# Nanobody design against a Leifsonia xyli DUF4440 protein

The target is a DUF4440 domain-containing protein from Leifsonia xyli, or possibly one domain of it.

Target sequence: MTDLAALHPAWAERFNAGDLDGMLRLYEHGAVFLPEPGRPVAGSGLRGALQEFIDLGVPVRVTVRHTARVGEIGLIVADWRLDGTRADGESVSMAGSASDVARLHPGHGWRFVIDNAFGTA

Starting nanobody (VHH): QVQLQESGGGLVEAGGSLRLSCLGSGLTSNVHQIGWFRQAPGKEREFVASILSFSPFTNYADSVKGRFTISRDNAKNTVYLQMSSLKPEDTAVYYCAGAKNKKYRVWGQGTQVTVSS

Predicted structure:
């Protein structure tokens, strides 16, 4: 992504489309995702956690609250919410505030390094 | 082959507590989420609570929020439903179920919970 603030909207679009491979391209190699505070996952664990959220079958909304940048390092604070009813009738309502770190890659744009979905918790 | 076995049901007085267990065997990465459902006599089966596999995210039916807590012990392949402040209306057969491909596809045999007044 060429704009730091565009990472989360792209993530949300790809999540809502069920496009796991497209979502993974928003992460640099070796990036971590925190599906709960203090428990980072990477590689197959990151892939599995993202797929589990996609399989809830409900849409995400993300609003970027703040960004900050020093050179090739970016910080994004964003609010996210999962709301909907699954095919089995289960109502899902989840929300959080992410505190994420991204890196600018010349020729490739911004990518997540740390996807800290519960960073403000 | 994935199998789920409920335990911990029984008779309890109103206001009391009970912990249900859901033991999984043959679990694979294809079973992402465990849910608890219940069915009272003459009623349709209803959702109670669920928990994710890779995350402690939980979800609850409005009727049990604040009274029931779902948790997971991955070392024991077990999901728990802690029920507190029980009411006669909570009387039902409780089923655990495993989600695969956006649907609950694996079901246990059920455990009876009876709340007396």
């Amino acid at each position: 992504m060429t704009d730091l603030a565009a990472l989360h909207p792209a993530w949300a679009e790809r999540f809502n489309a069920g496009d796991l491979d497209g979502m993974l391209r928003l992460y640099e190699h070796g990036a971590v995702f925190l599906p709960e505070p203090g428990r980072p996952v990477a590689g197959s664990g990151l892939r599995g956690a993202l797929q589990e959220f996609i399989d809830l079958g409900v849409p995400v909304r993300v609003t970027v609250r703040h960004t900050a940048r020093v050179g090739e390092i970016g910080l994004i604070v964003a609010d996210w919410r999962l709301d909907g009813t699954r095919a089995d009738g289960e109502s899902v309502s989840m929300a959080g505030s992410a505190s994420d770190v991204a890196r600018l890659h010349p020729g490739h744009g911004w990518r997540f390094v740390i996807d800290n979905a519960f960073g403000t918790a | 082959q994935v199998q789920l076995q409920e335990s911990g049901g029984g008779l309890v007085e109103a206001g009391g507590s009970l912990r249900l267990s859901c033991l999984g065997s043959g679990l694979t990465s294809n079973v992402h989420q465990i849910g608890w459902f219940r069915q009272a006599p003459g009623k349709e089966r209803e959702f109670v609570a669920s928990i994710l596999s890779f995350s402690p995210f939980t979800n609850y039916a409005d009727s049990v929020k604040g009274r029931f807590t779902i948790s997971r012990d991955n070392a024991k392949n077990t999901v728990y439903l802690q029920m507190s402040s029980l009411k006669p209306e909570d009387t039902a057969v409780y089923y655990c179920a495993g989600a695969k491909n956006k649907k609950y596809r694996v079901w246990g045999q059920g455990t009876q919970v009876t709340v007396s007044s």

The site spans a helical stretch of the target around E52 and L56, strand residues R86, E90, V92 and M94, and loop residues such as P35 and D88. Numbering is sequential along each chain and follows no antibody scheme.

All structures and outcomes here are a model's predictions, and real binding may differ. Each design is built on, and compared with, the best one so far, called the reference. Replacements are always in the binder.

## Y104→W

With Y104→W in CDR3, the nanobody is less likely to bind, by the model. The tyrosine lies against target R86 and D88 and hydrogen-bonds to both and to E90. Tryptophan leaves the binder without a reliable placement, perhaps because it is bulkier and lacks the hydroxyl.

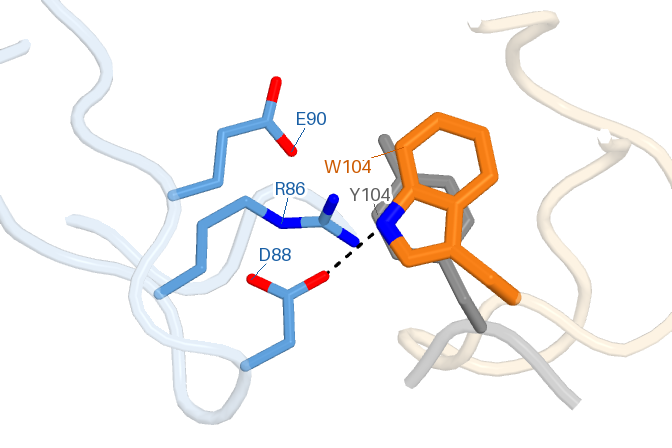
Y104→W near target R86, D88 and E90, with the old side chain gray, the new one orange and target residues blue. In every panel, a dashed line is a polar contact in that particular model; some don't hold up in repeat predictions, and the text doesn't count them.

## S50→T and S55→R

The CDR2 pair S50→T and S55→R lowers the predicted chance of binding. Binder S50 hydrogen-bonds to target E90, while S55 only grazes target P35, R39, E52 and F53. The model cannot place the new design with confidence. Either larger side chain could crowd the interface, and their effects cannot be separated.

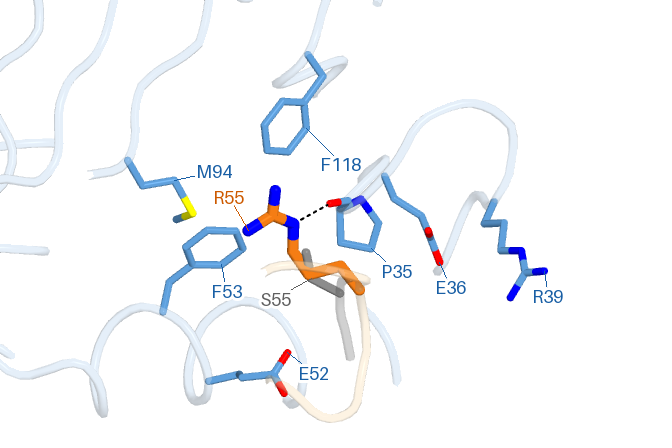
S55→R with target residues including P35, R39, E52 and F53.

## Q33→L

Q33→L in CDR1 makes binding more likely, by the model. The glutamine's hydrogen bonds to target R86 and E90 give way to a nonpolar contact with target L56. Nearby, binder F54 reaches target G45, and binder S55 gains contact with target F53 and a backbone hydrogen bond to E52, although a few other contacts go. Covering the target's leucine seems worth more than the polar bonds. This design becomes the reference.

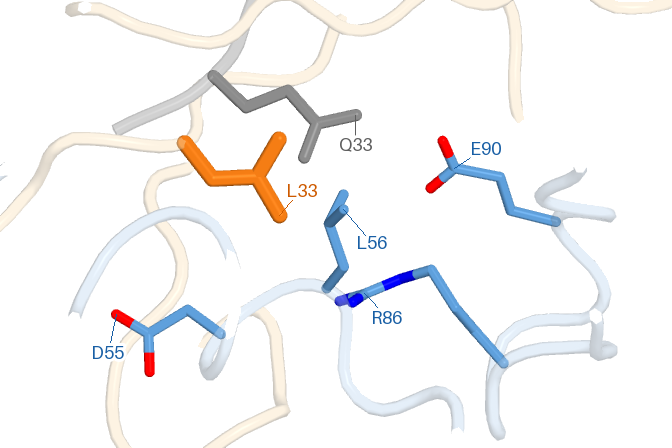
Q33→L among target D55, L56, R86 and E90.

## N101→F

The model rates N101→F, in CDR3, as less likely to bind. The asparagine's backbone hydrogen-bonds to target D55, which the phenylalanine only brushes. Binder H32, F37 and F54 also lose contacts. Since the lost bond belongs to the main chain, the ring probably acts by shifting the loop.

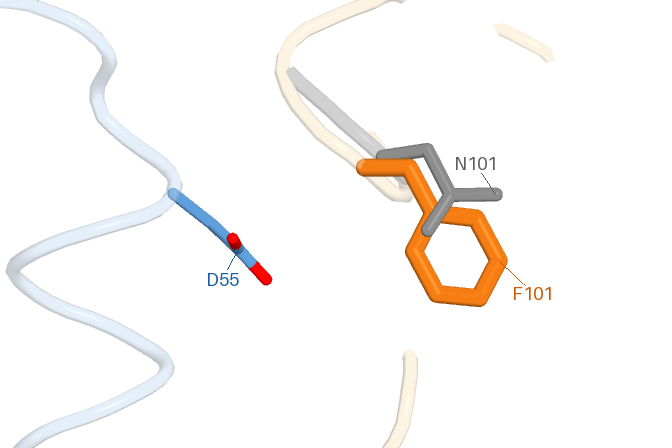
N101→F beside target D55, with the old binder laid onto the new pose.

## H32→G

H32→G in CDR1 raises the predicted likelihood of binding. The histidine rests on target G48 and E52, whereas glycine hardly reaches E52. Binder K102 gains a backbone hydrogen bond to target R86. Removing the ring may let the loops settle better, though the contacts explain this only in part. The reference now carries L33 and G32.

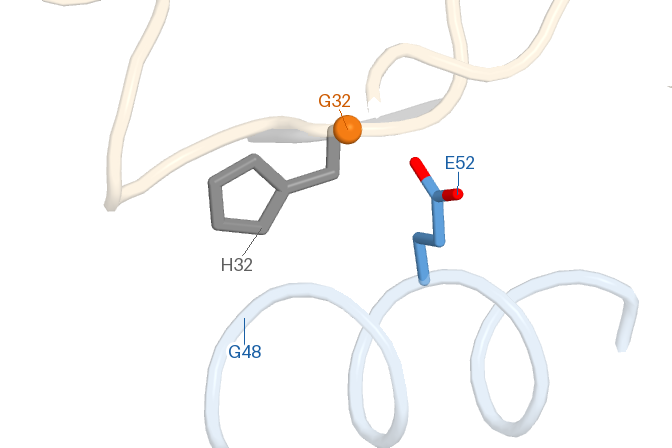
H32→G next to target G48 and E52.

## L33→F and N59→Q

Together, L33→F in CDR1 and N59→Q in CDR2 give a design less likely to bind, by the model. Phenylalanine keeps the contact with target L56 and adds E52. Glutamine loses the asparagine's hydrogen bonds to target E90 and the S91 backbone, merely skimming that strand. Binder F54 and S55 lose some hold on the target helix. Both side chains grow, and either may disturb the fit.

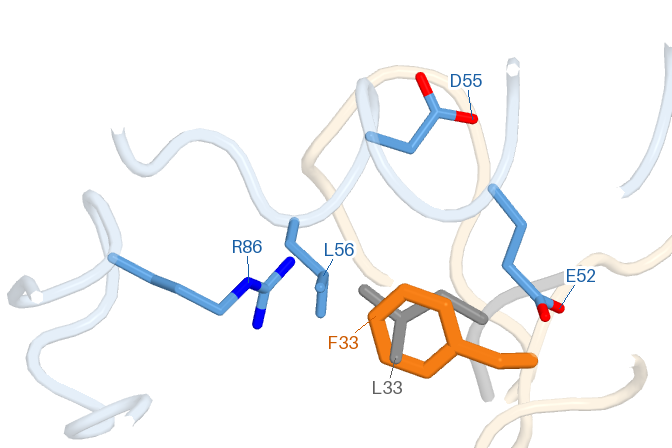
L33→F with target E52, D55, L56 and R86.

## N59→M and N101→K

Combining N59→M with N101→K leaves the predicted chance of binding about the same. Methionine trades the hydrogen bonds to target E90 and S91 for nonpolar contact with target L56, V92 and M94. Lysine preserves the backbone bond to target D55. The new packing may offset the lost bonds, but neither replacement is tested alone, and neither is kept.

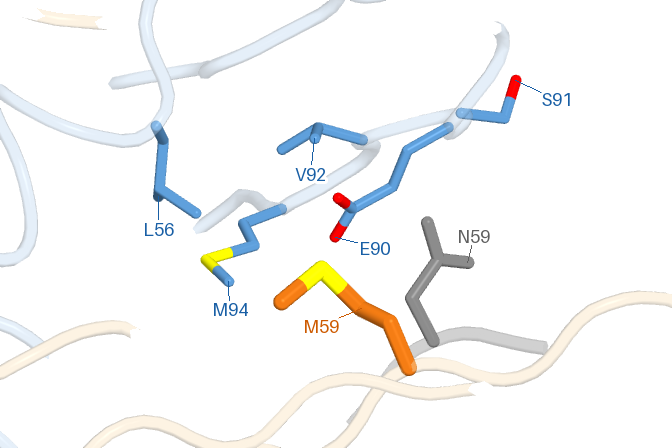
N59→M with target L56, E90, S91, V92 and M94.

## Y104→D

Y104→D is far less likely to bind, by the model. In the reference, the tyrosine lies across target R86 and D88 and hydrogen-bonds to E90. Aspartate scarcely reaches R86, and binder F37 and L52 lose contacts as well. A short acid cannot stand in for the ring, and target D88 and E90 probably repel it. A new salt bridge from binder R72 to target E36 does not compensate.

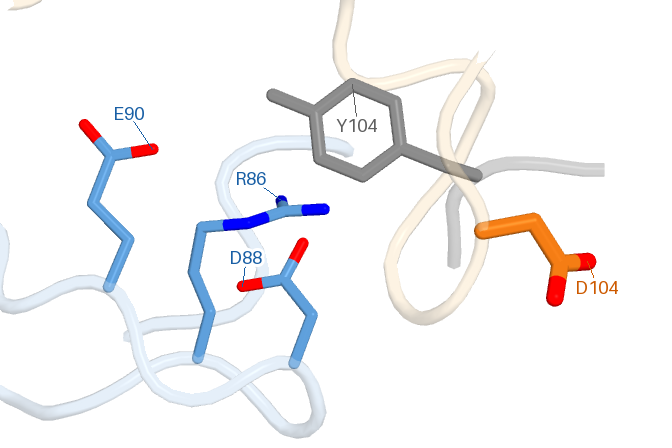
Y104→D near target R86, D88 and E90.

## S55→W

Predicted binding becomes less likely with S55→W in CDR2. The serine fits against target P35 and F53 and hydrogen-bonds to the P35 backbone and, through its own backbone, to E52. Tryptophan touches target F33, A49, F53, A117 and F118 and bonds to the A49 backbone, but gives up the serine's bonds. The broader contact brings no benefit, suggesting that this spot suits a small polar residue.

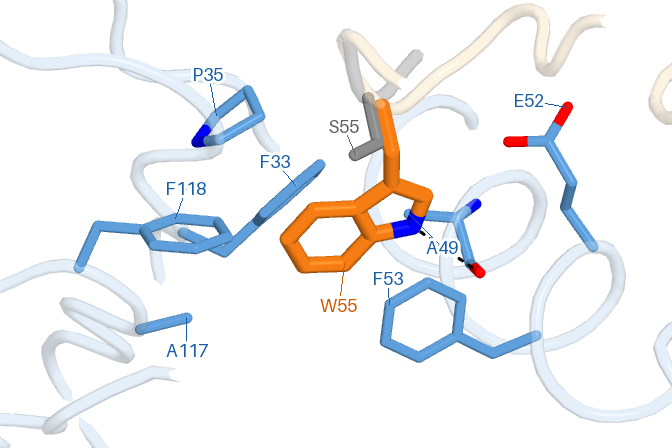
S55→W among target F33, P35, A49, E52, F53, A117 and F118.

## L33→V and F57→Y

The model finds binding much less likely after L33→V in CDR1 and F57→Y in CDR2. The shorter valine all but loses target L56. Tyrosine also leaves L56, keeping target M94, adding V92 and S93, and hydrogen-bonding to the S93 backbone. Binder L52 and S53 lose contacts with the helix. Uncovering target L56 is a plausible cause, though the blame cannot be assigned to one replacement.

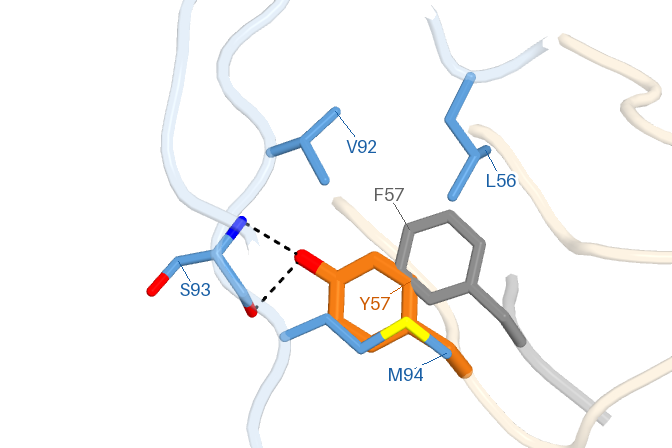
F57→Y with target L56, V92, S93 and M94.

## N59→E

N59→E sharply reduces the predicted chance of binding. The asparagine hydrogen-bonds to target E90 and the S91 backbone; with glutamate, no dependable binding position emerges. Because uncharged methionine is tolerated alongside N101→K, the likely trouble is a negative charge next to target E90, beyond the loss of the bonds.

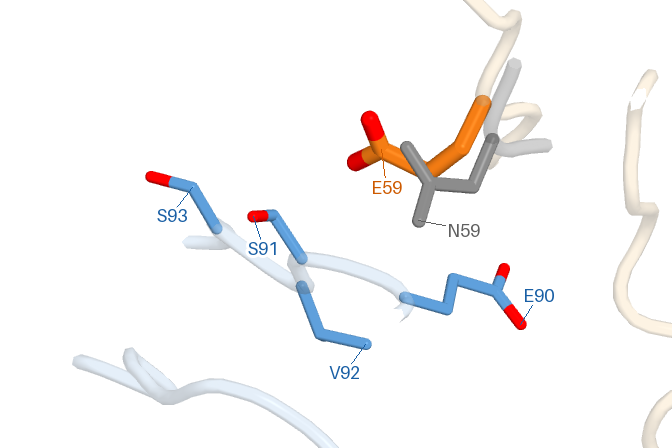
N59→E beside target E90, S91, V92 and S93.

## S50→K and Y104→Q

A design with S50→K and Y104→Q is far less likely to bind, by the model. Lysine turns the serine's hydrogen bond to target E90 into a salt bridge. Glutamine gives up the tyrosine's contacts with target D88 and E90 and only grazes R86. Binder R105 now pairs with target D88 but also nears the like charge of R86. The lost ring fits the other results at position 104, although the long lysine may contribute.

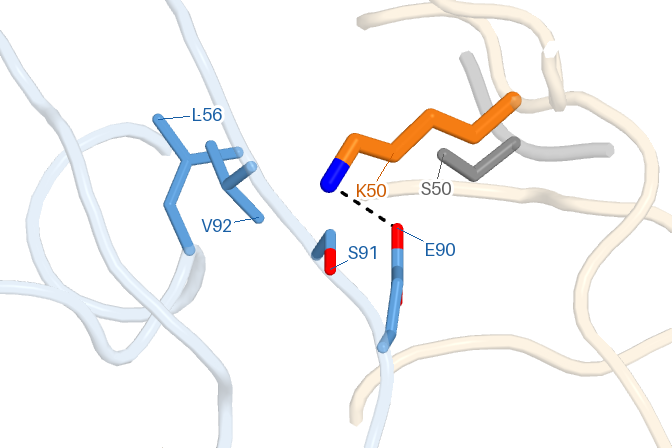
S50→K with target L56, E90, S91 and V92.

## L52→K

By the model, L52→K in CDR2 makes binding far less likely. The binder's leucine nestles against target E52, F53 and L56, and with lysine the placement becomes uncertain. Despite the nearby glutamate, this spot is largely nonpolar, so burying a charge there is probably costly.

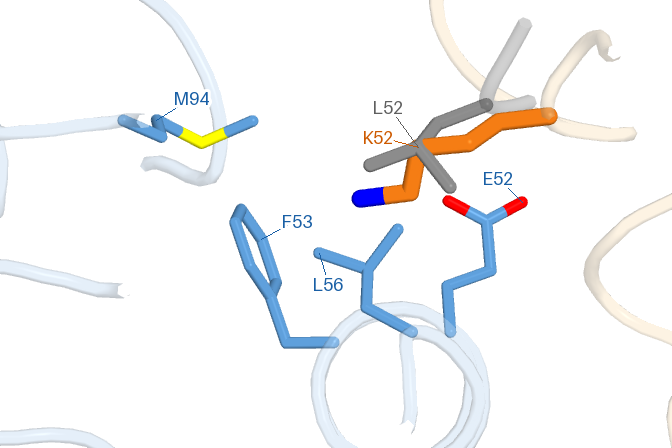
L52→K among target E52, F53, L56 and M94.

## L33→A

The predicted chance of binding falls steeply with L33→A. Leucine covers target L56, while the alanine design has no trustworthy modelled position. A methyl group is presumably too short to bridge the gap, in keeping with valine's poor reach.

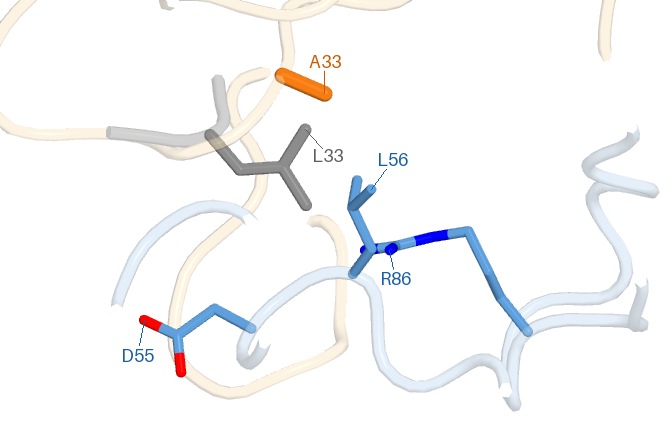
L33→A near target D55, L56 and R86.

## P56→G and F57→W

With P56→G and F57→W in CDR2, the nanobody is more likely to bind, by the model. Glycine drops the proline's contact with target E36 and makes no lasting one of its own. The aromatic side chain moves from target L56 and M94 to V92 and M94. The larger ring may cover this nonpolar strand surface better, and glycine may free the loop to accommodate it, but the credit belongs to the pair. Both enter the reference.

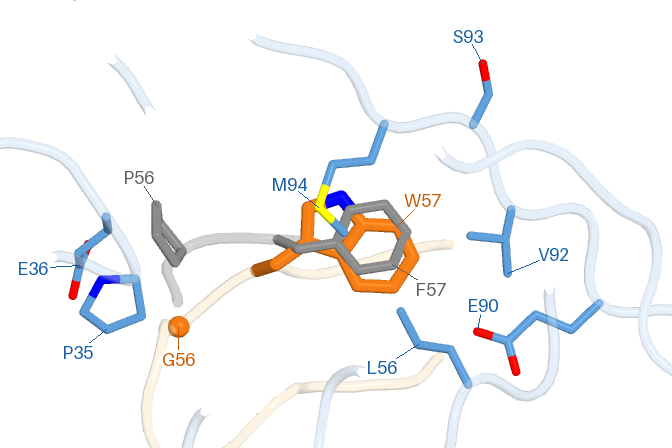
F57→W and P56→G with target residues including E36, L56, V92 and M94.

## R105→A

R105→A in CDR3 makes no real difference to predicted binding. Neither arginine nor alanine holds a stable contact with the target, which probably explains the indifference. The reference keeps R105.

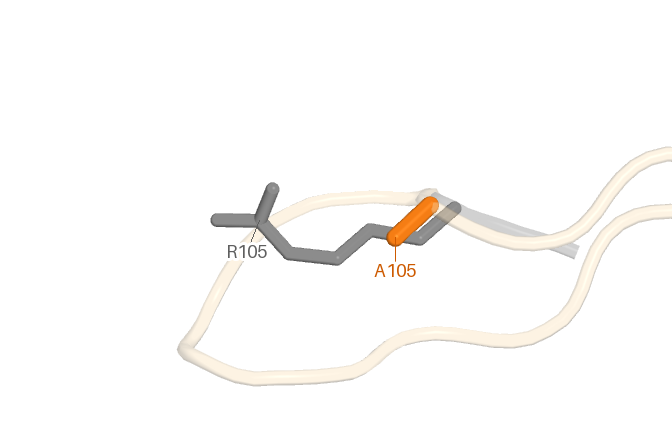
R105→A, with no target residue close enough to be drawn.

## S53→W

The CDR2 design S53→W is about as likely to bind as the reference, by the model. Both residues hydrogen-bond to target E52 through their backbone, so the side chain seems to matter little. Binder Y104 loses its contact with target R86 without evident cost. The serine stays.

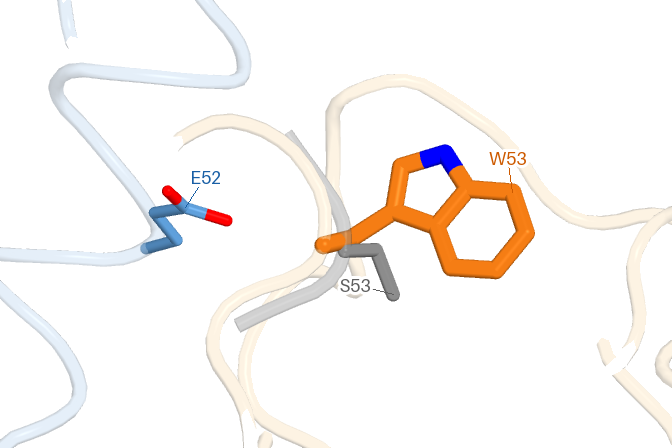
S53→W beside target E52.

## The final design

The best design carries H32→G, Q33→L, P56→G and F57→W. By the model, it is far more likely to bind than the starting nanobody, and its interface is predicted with confidence.

Final sequence: QVQLQESGGGLVEAGGSLRLSCLGSGLTSNVGLIGWFRQAPGKEREFVASILSFSGWTNYADSVKGRFTISRDNAKNTVYLQMSSLKPEDTAVYYCAGAKNKKYRVWGQGTQVTVSS

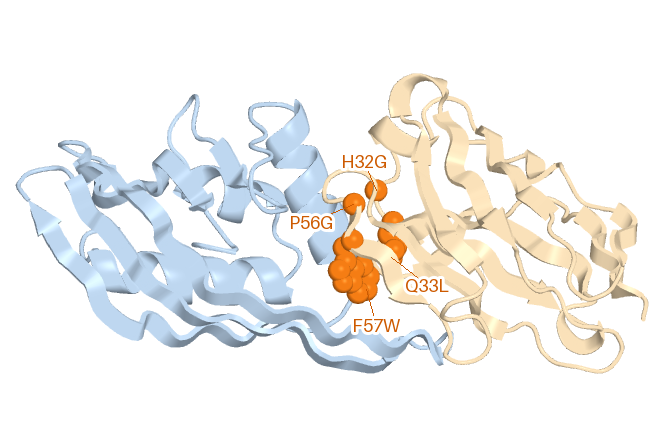
The final complex, with the target pale blue, the binder pale orange and side chains that differ from the start as orange spheres.

## What the target wants from a binder

The predictions favor nonpolar cover for the target's helix and adjoining strand. Binder L33 and L52 meet target L56, with L52 also against F53, and binder F54 lies along target G45, G48, A49 and E52. Leucine does best among the residues tried at binder position 33. Tryptophan at 57, paired with glycine at 56, covers target V92 and M94, and glycine is preferred to histidine at 32.

Around target E90, the model favors uncharged hydrogen-bonding partners: binder S50, N59 and Y104. The tyrosine also lies on target R86 and D88, and every design replacing it fares worse. Framework F37 and F47 flank this patch. A small serine suits binder position 55, while the backbones of binder 53 to 55 hold target E52 and those of 101 and 102 hold D55. Binder positions 53 and 105 tolerate the replacements tried.

The predictions argue against acids at binder 59 or 104, lysine at 52, too short a side chain at 33, and bulky rings at 55 or 101. Extra contacts or a new salt bridge do not by themselves make predicted binding more likely.